Nanobody substitutions at a strand edge and loop of Caenorhabditis LAMTOR5

An exposed strand edge needs hydrogen-bond partners, while the nonpolar side chains beside it need cover from water. A binder has to supply both at this site on late endosomal/lysosomal adaptor and MAPK and MTOR activator 5 (LAMTOR5) from Caenorhabditis. All structures and binding outcomes here are computed, not measured.

Target sequence: MESKLEQNVTAMMSSTGASGITVADSEGVRLHSAGKITDMANVGSLMIADAKNMFPKGTRNKKNSYPIVTLHSSDGSKTTVANKHGETVSIHFQK

Starting nanobody (VHH): QVQLVESGGGSVQAGGSLRLSCAASGVVSSIDIMGWFRQAPGKQREFVAAIDVGDGSTYYADSVKGRFTITRDNAKNTMYLQMDSLKPEDTAVYYCNAVIQPSYNSLDVYWGQGTQVTVSS

Modelled complex:
């Protein structure tokens, strides 16, 4: 039987047409993945953590800490990364 | 769309210097930040340096402060990383990136293909 996390990831894969999805906890430990795993998911997590250093004046609303980051790779693929409730969700789309 | 091309990588002995270049093309007028990250084999990609395109402010990882200098030529849309006093632990593939902020809560980050830097002891 799939966990609720696995069910949510499966639904996201179906609704978005993503090539892969990764969910990690606040310590970077992967909780679940589906489809193609890319190293760009880890890059997205680092970009979210360092967003303040990239935009010292702050670019996020008062309530939420970090932006949604879309990484555009040289091969034309993209990875969207967001942090929510201490978890990092990465969604990868092949070209 | 933004395209980035890194160059200037190579092999050098410890204590040596290299200068990396990152040429940006495409829709470059929207770029807010340009920067460098690096990735050694078996490790996660890590931040190295960044420069604010608008005001020229620079930012460095602690591991490279005082040794690396980031600059940008506004006319050429080209960013440079001067790497001095290189150490074997600086060995990595170096990636440039460009950051565009299309809205207050989102970032678009474009990456180049990377250039290899190898520092031998």
């Amino acid at each position: 039987m799939e966990s609720k996390l696995e069910q949510n990831v499966t639904a996201m894969m179906s609704s978005t047409g993503a090539s892969g999805i990764t969910v990690a906890d606040s310590e970077g430990v992967r909780l679940h993945s589906a489809g193609k795993i890319t190293d760009m998911a880890n890059v997205g997590s680092l970009m979210i953590a360092d967003a303040k250093n990239m935009f010292p004046k702050g670019t996020r609303n008062k309530k939420n800490s970090y932006p949604i980051v879309t990484l555009h790779s040289s091969d034309g693929s993209k990875t969207t990364v967001a942090n929510k409730h201490g978890e990092t969700v990465s969604i990868h789309f092949q070209k | 769309q933004v395209q980035l091309v890194e160059s200037g990588g190579g092999s050098v002995q410890a204590g040596g210097s290299l200068r990396l270049s990152c040429a940006a093309s495409g829709v470059v007028s929207s770029i807010d930040i340009m920067g460098w990250f690096r990735q050694a084999p078996g490790k996660q990609r890590e931040f190295v340096a960044a420069i604010d395109v608008g005001d020229g402010s620079t930012y460095y990882a602690d591991s490279v402060k005082g040794r690396f200098t980031i600059t940008r030529d506004n006319a050429k849309n080209t960013m440079y990383l001067q790497m001095d006093s290189l150490k074997p632990e600086d060995t990595a593939v170096y990636y440039c990136n460009a950051v565009i902020q299309p809205s207050y809560n989102s970032l678009d980050v474009y990456w180049g293909q990377g250039t290899q830097v190898t520092v031998s002891s």

Numbering is sequential along each chain, not by an antibody scheme. At the start, binder N105, L107, V109 and W111 pair backbone to backbone with the target strand at I68, T70 and H72. Binder I33, V99 and Q101 gather around target F55, and the framework covers target V43 and M47. Each candidate carries substitutions in the binder and is compared with the incumbent, the best design so far.

Given Y59R in CDR2, the first candidate is expected to surpass the starting design in binding. Tyrosine rests on target P56, whereas arginine lies against target N53, a polar neighbor that may suit a flexible polar side chain. Y59R is kept.

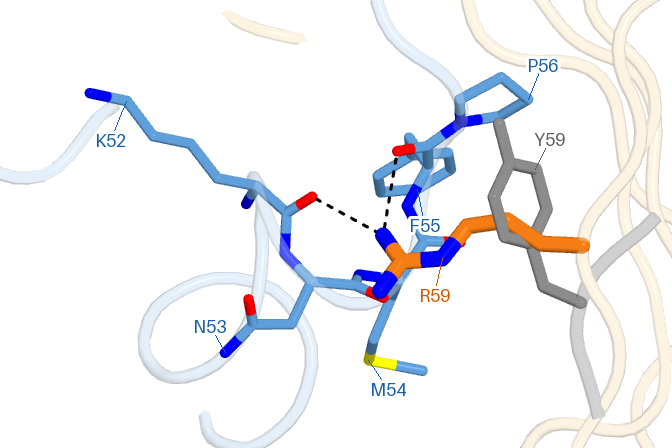
Y59R near target N53 and P56, with the old side chain gray, the new one orange and target residues blue. Dashes in these pictures mark polar contacts in a single prediction; the text follows the consensus of the predictions, so the two can differ.

For L107N in CDR3, predicted affinity shows a steep decline from the incumbent. Leucine contacts target P67 and V69 while its backbone pairs with the strand; with asparagine, the complex cannot be modelled reliably. In this background, the pairing may depend on nonpolar support. The incumbent stays.

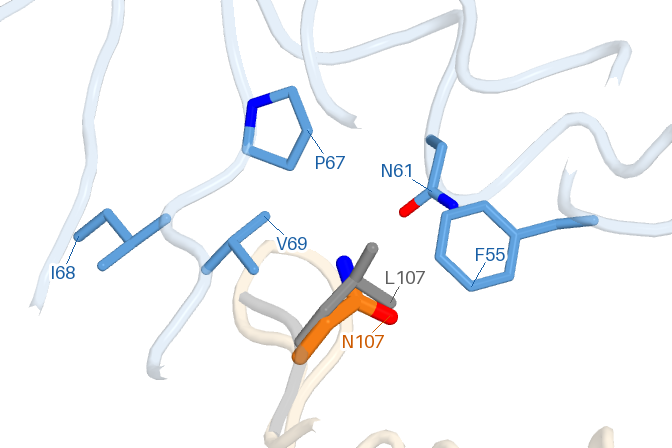
L107N beside target P67, I68 and V69.

I51L in CDR2 has essentially no effect on predicted binding. Neither isomer keeps up any contact with the target, and I51 is retained.

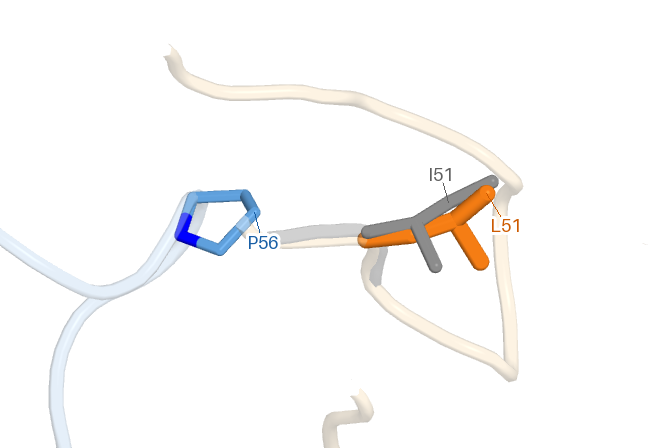
I51L with target P56.

Carrying Q101D, Y104H and Y110L in CDR3, the binder is predicted to be severely impaired. In the incumbent, Q101 grazes the target loop from G58 to N61, Y104 lies on target K62 and K63, and Y110 meets target H72. The candidate has no dependable placement, so the damage cannot be traced to one substitution. All are dropped.

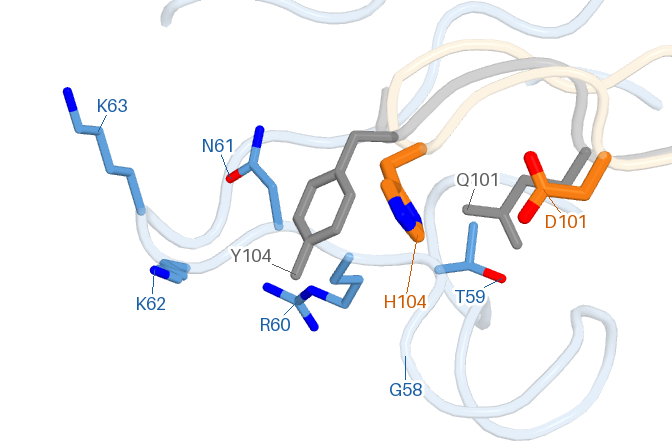
Q101D and Y104H along target G58 to K63.

Given Y104Q, the candidate is expected to equal the incumbent. The ring's packing on target K62 and K63 gives way to a faint touch on T59 and R60, and binder W111 leaves target M40. Those contacts appear dispensable, but the substitution is not adopted.

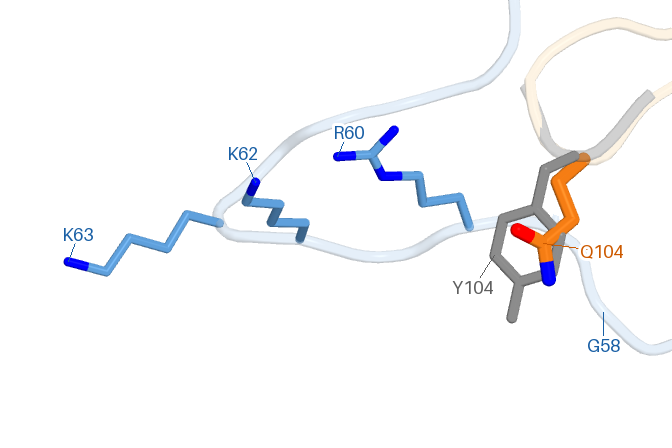
Y104Q near target R60, K62 and K63.

For R59Q, computed affinity shows no real departure from the incumbent. Glutamine replaces packing on target N53 with a hydrogen bond to its backbone and contact with target P56. Among other shifts, binder D55 gains a salt bridge to target K57 and binder L107 loses target P67. A positive charge seems inessential here, though R59 remains.

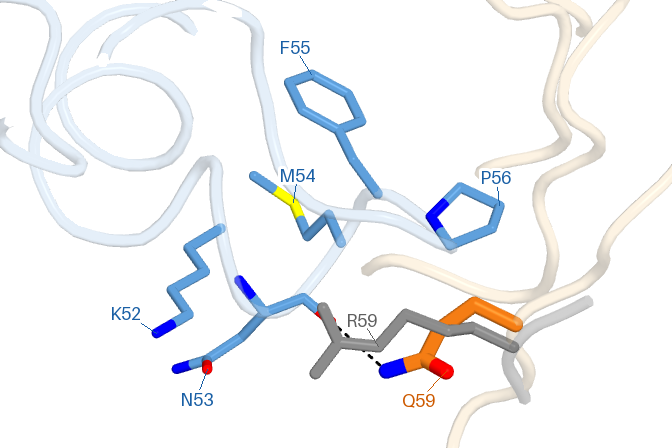
R59Q near target N53 and P56.

Q101V is predicted to be unfavorable for binding. Valine settles on target F55 and P56, where glutamine only skims target G58 to N61. The added nonpolar contact does not pay, perhaps because a longer polar side chain better suits that loop. Q101 stays.

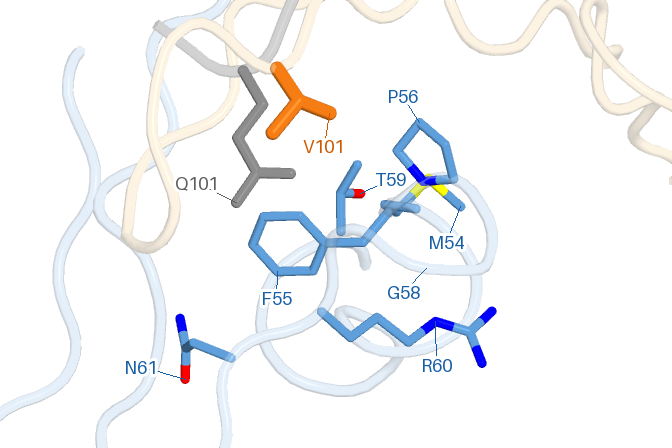
Q101V with target F55, P56 and G58 to N61.

Carrying R59G, N97L and L107G, the binder is modelled as far weaker than the incumbent. The glycines remove side chains that meet target N53, P67 and V69, while binder N97 has only marginal contact with target M47 to lose. No credible complex emerges to separate the effects, and the set is discarded.

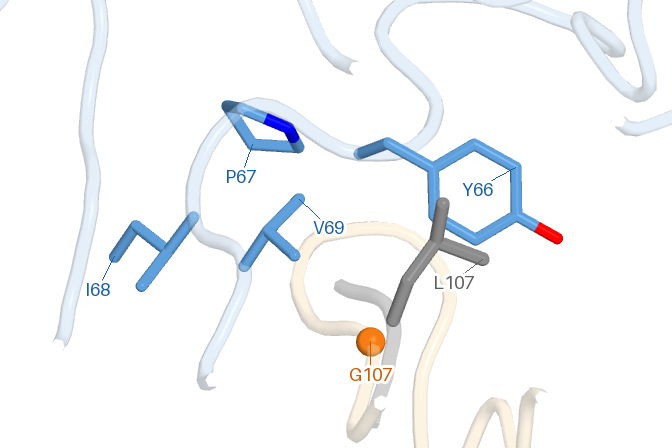
L107G beside target Y66 to V69.

Given S57N, R59Y and S106L, the candidate is expected to fall short of the incumbent. Binder position 57 loses a light touch on target K57 and position 59 loses target N53, while L106 fits more closely than serine against target I68. The return to tyrosine is a plausible cause, given the first candidate, but is not isolated. None is kept.

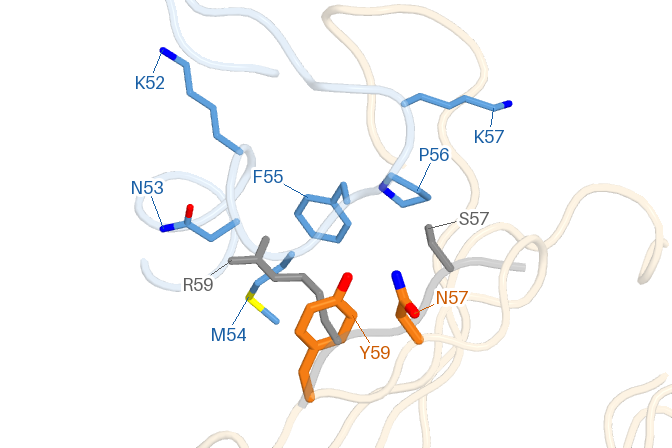
R59Y and S57N near target N53, P56 and K57.

For I33F, N105I and D108Q, predicted affinity declines. In CDR1, F33 covers target F55 and P56 as isoleucine does, and binder I105 preserves the backbone bond to target I68. Binder Q108 still hydrogen-bonds to target H72 but no longer packs against it. These small differences do not clearly explain the result, and the incumbent stands.

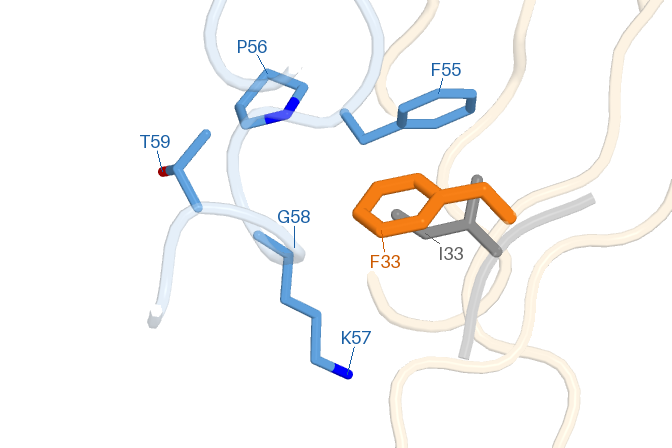
I33F beside target F55 and P56.

D32R in CDR1 is predicted to be favorable. Aspartate makes no lasting contact, whereas arginine reaches target P56, probably helped by its long aliphatic stem. Binder D55 also gains a salt bridge to target K57, and binder V99 meets target P56. This candidate becomes the incumbent.

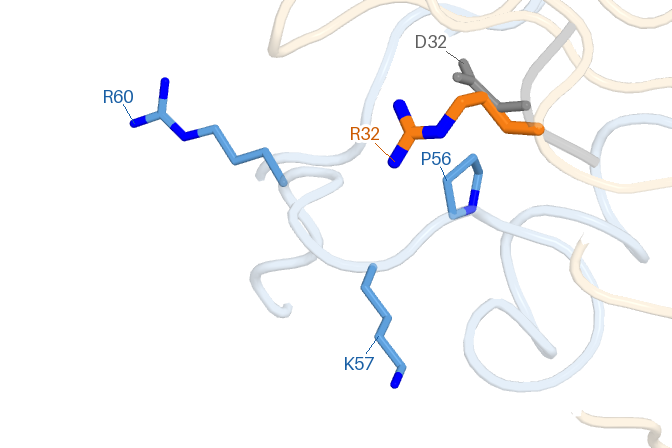
D32R near target P56, K57 and R60.

Carrying L107N, now alongside R32, the binder is improved in predicted binding. Leucine contacts target F55, P56, T59, P67 and V69. Asparagine retains only F55 of these, but preserves the strand pairing and adds a side-chain hydrogen bond to the backbone of target I68. Binder F37 gains target M47, binder V99 shifts from target P56 to F55, and binder Q101 takes up P56. Only D32R separates this candidate from the earlier L107N, so R32 may steady the complex enough for the amide to find its partner. L107N is carried forward.

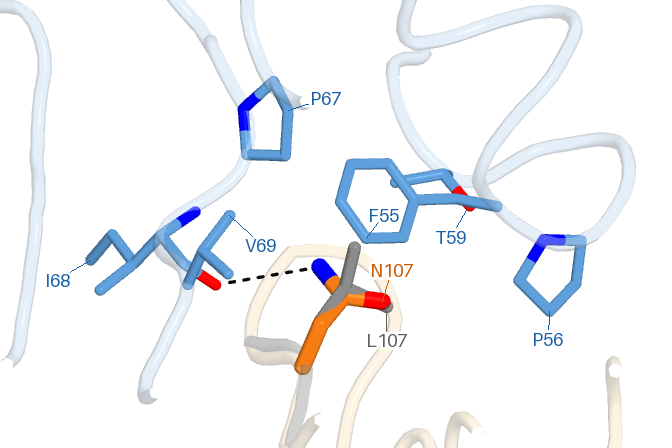
L107N among target F55, P67, I68 and V69.

Given R32E, the candidate is expected to fall far short of the incumbent. Glutamate loses target P56, binder N107 loses its side-chain bond to target I68, and binder W111 leaves target L71. Both acids thus fare worse than arginine, suggesting that charge or reach here influences the wider interface. R32 stays.

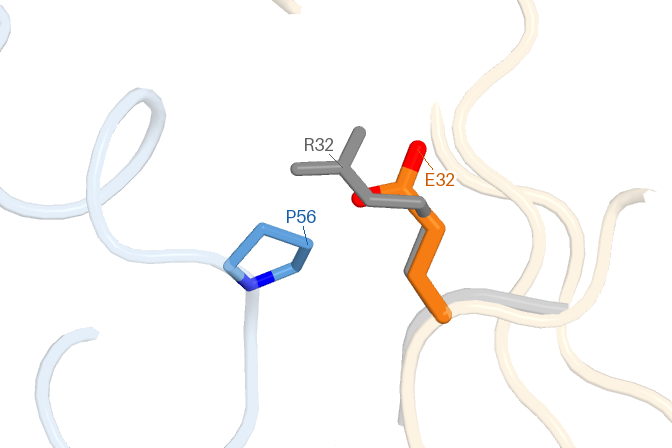
R32E with target P56.

For V109T in CDR3, computed affinity drops sharply. Valine sits against target M47 and L71. Threonine keeps M47 and the strand pairing and adds a bond to the backbone of target T70, but loses L71, while binder D108 loses its hydrogen bond to target H72. A hydroxyl is probably costly to bury in this nonpolar spot, and V109 is retained.

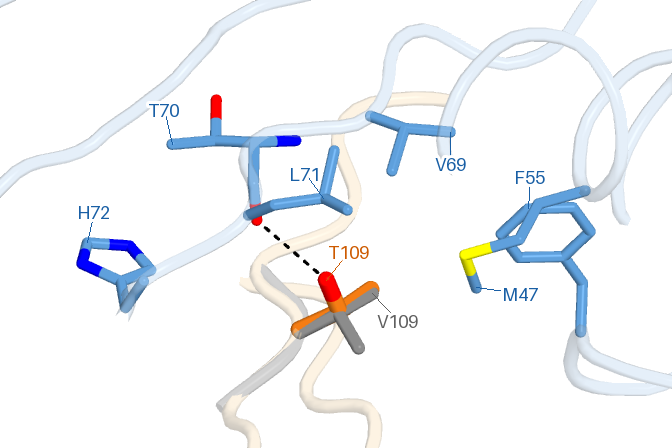
V109T among target M47, T70, L71 and H72.

V99T, P102L and Y104G together in CDR3 are predicted to be favorable. Threonine lies on target F55 as valine does, position 102 makes no stable contact either way, and the glancing contacts of position 104 move from target G58 and T59 to R60 and I68. Binder N105 gains hydrogen bonds to the backbone of target R60 and S65, though binder F37 loses target M47. Glycine may let CDR3 settle differently, but no substitution can be credited alone. All three enter the incumbent.

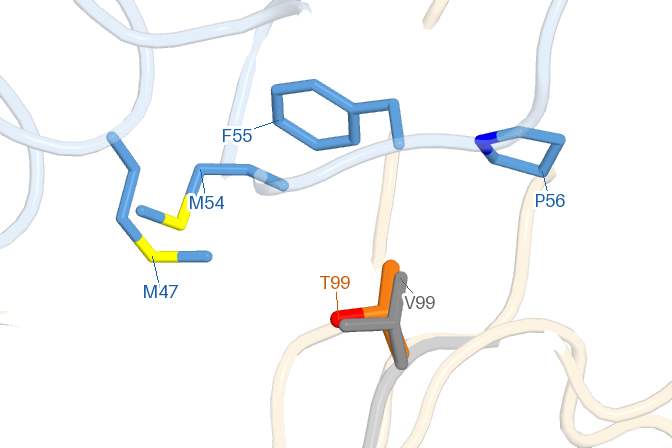
V99T near target M47, M54 and F55.

Carrying S106Q, the binder is about unchanged in predicted binding. Glutamine rests on target I68, which serine only brushes, to no evident benefit. S106 remains.

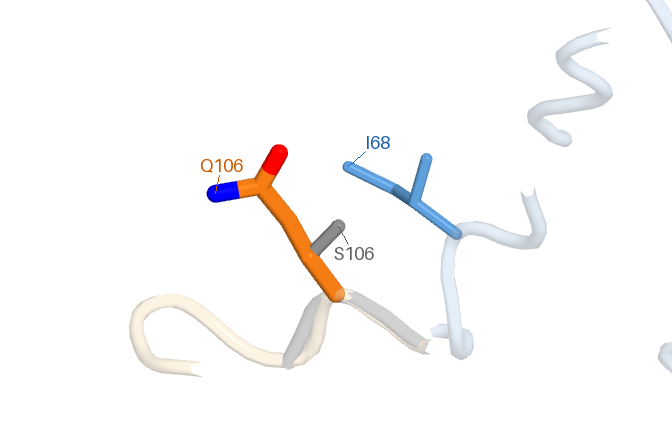
S106Q beside target I68.

Given D52F in CDR2, the candidate is expected to bind much more weakly than the incumbent. Aspartate scarcely reaches target P56, while the ring covers both F55 and P56. However, binder R32 loses P56, and binder R59 and N105 lose bonds to the backbone of target N53 and R60, respectively. The ring seems to displace more useful contacts and is not kept.

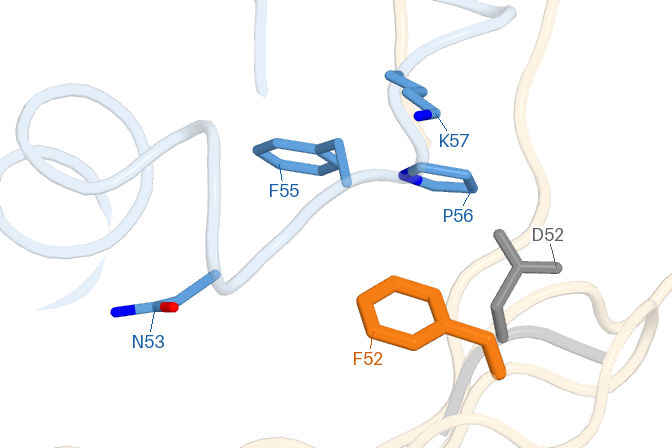
D52F near target N53, F55 and P56.

For R59Y, S106Q and N107A, predicted affinity shows a large decline. Tyrosine still touches target N53 but lacks the bonds arginine now makes to the backbone of target N53 and F55. Alanine keeps the strand pairing but gives up target F55 and the side-chain bond to target I68. Binder Q106 only grazes I68 and is neutral alone, which points to the other two substitutions. The incumbent holds.

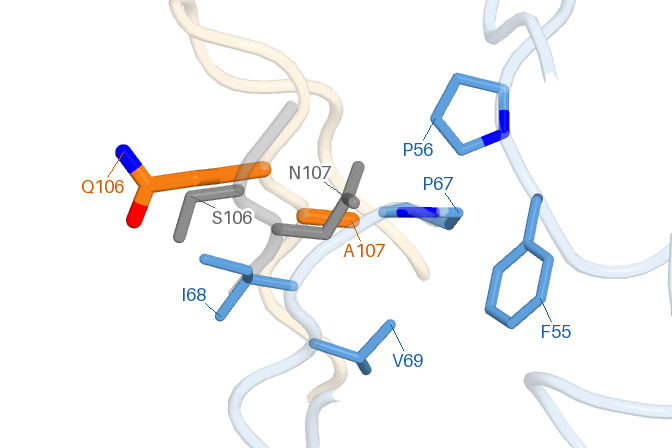
N107A and S106Q near target F55 and I68.

I33Y is predicted to be unfavorable. Tyrosine adds target M54 to isoleucine's contacts with F55 and P56, but binder N105 loses its bonds to the backbone of target R60 and S65. Extra bulk may shift the target loop, which would also fit the earlier candidate containing I33F. I33 stays.

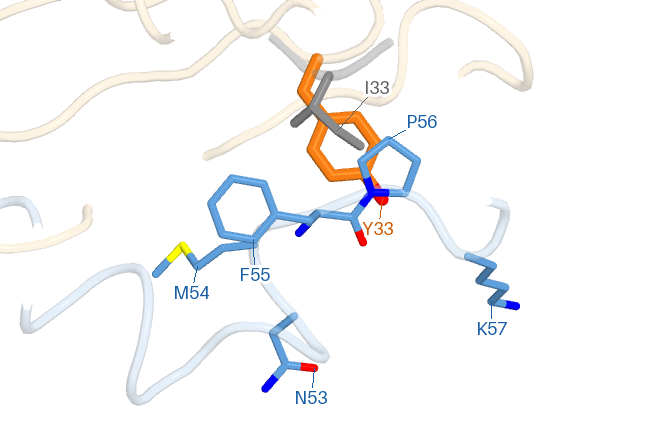
I33Y beside target M54, F55 and P56.

The best design overall carries D32R, Y59R, V99T, P102L, Y104G and L107N. It is predicted to bind far better than the start, with a confidently modelled interface.

Final sequence: QVQLVESGGGSVQAGGSLRLSCAASGVVSSIRIMGWFRQAPGKQREFVAAIDVGDGSTRYADSVKGRFTITRDNAKNTMYLQMDSLKPEDTAVYYCNATIQLSGNSNDVYWGQGTQVTVSS

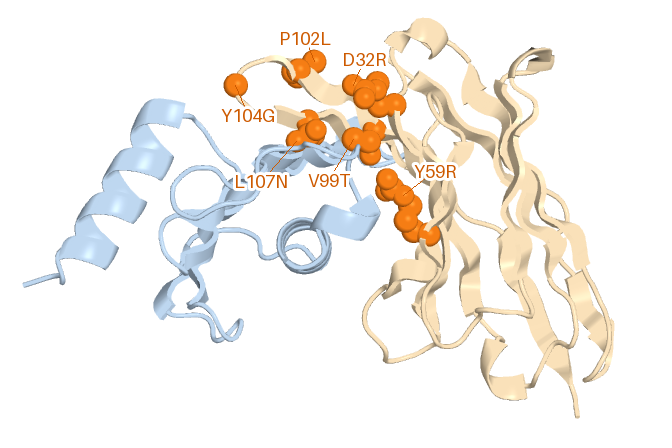
The final complex, with the target pale blue, the binder pale orange and side chains that differ from the start as orange spheres.

The predictions favor a binder that pairs with target I68, T70 and H72 through the backbone of its positions 105, 107, 109 and 111. Nonpolar side chains back this pairing, with binder V109 on target M47, V69 and L71, and binder W111 on target M40, V43 and L71. Asparagines at binder 105 and 107 add bonds to the target backbone, although N107 is favored only once R32 is present.

Around target N53, F55 and P56, the models prefer arginine at binder 32, isoleucine at 33, a flexible hydrogen-bond donor such as arginine or glutamine at 59, and glutamine over valine at 101. They disfavor acids at 32, a hydroxyl at 109 and aromatic bulk at 33 or 52, where added packing can come at the expense of hydrogen bonds to the target backbone.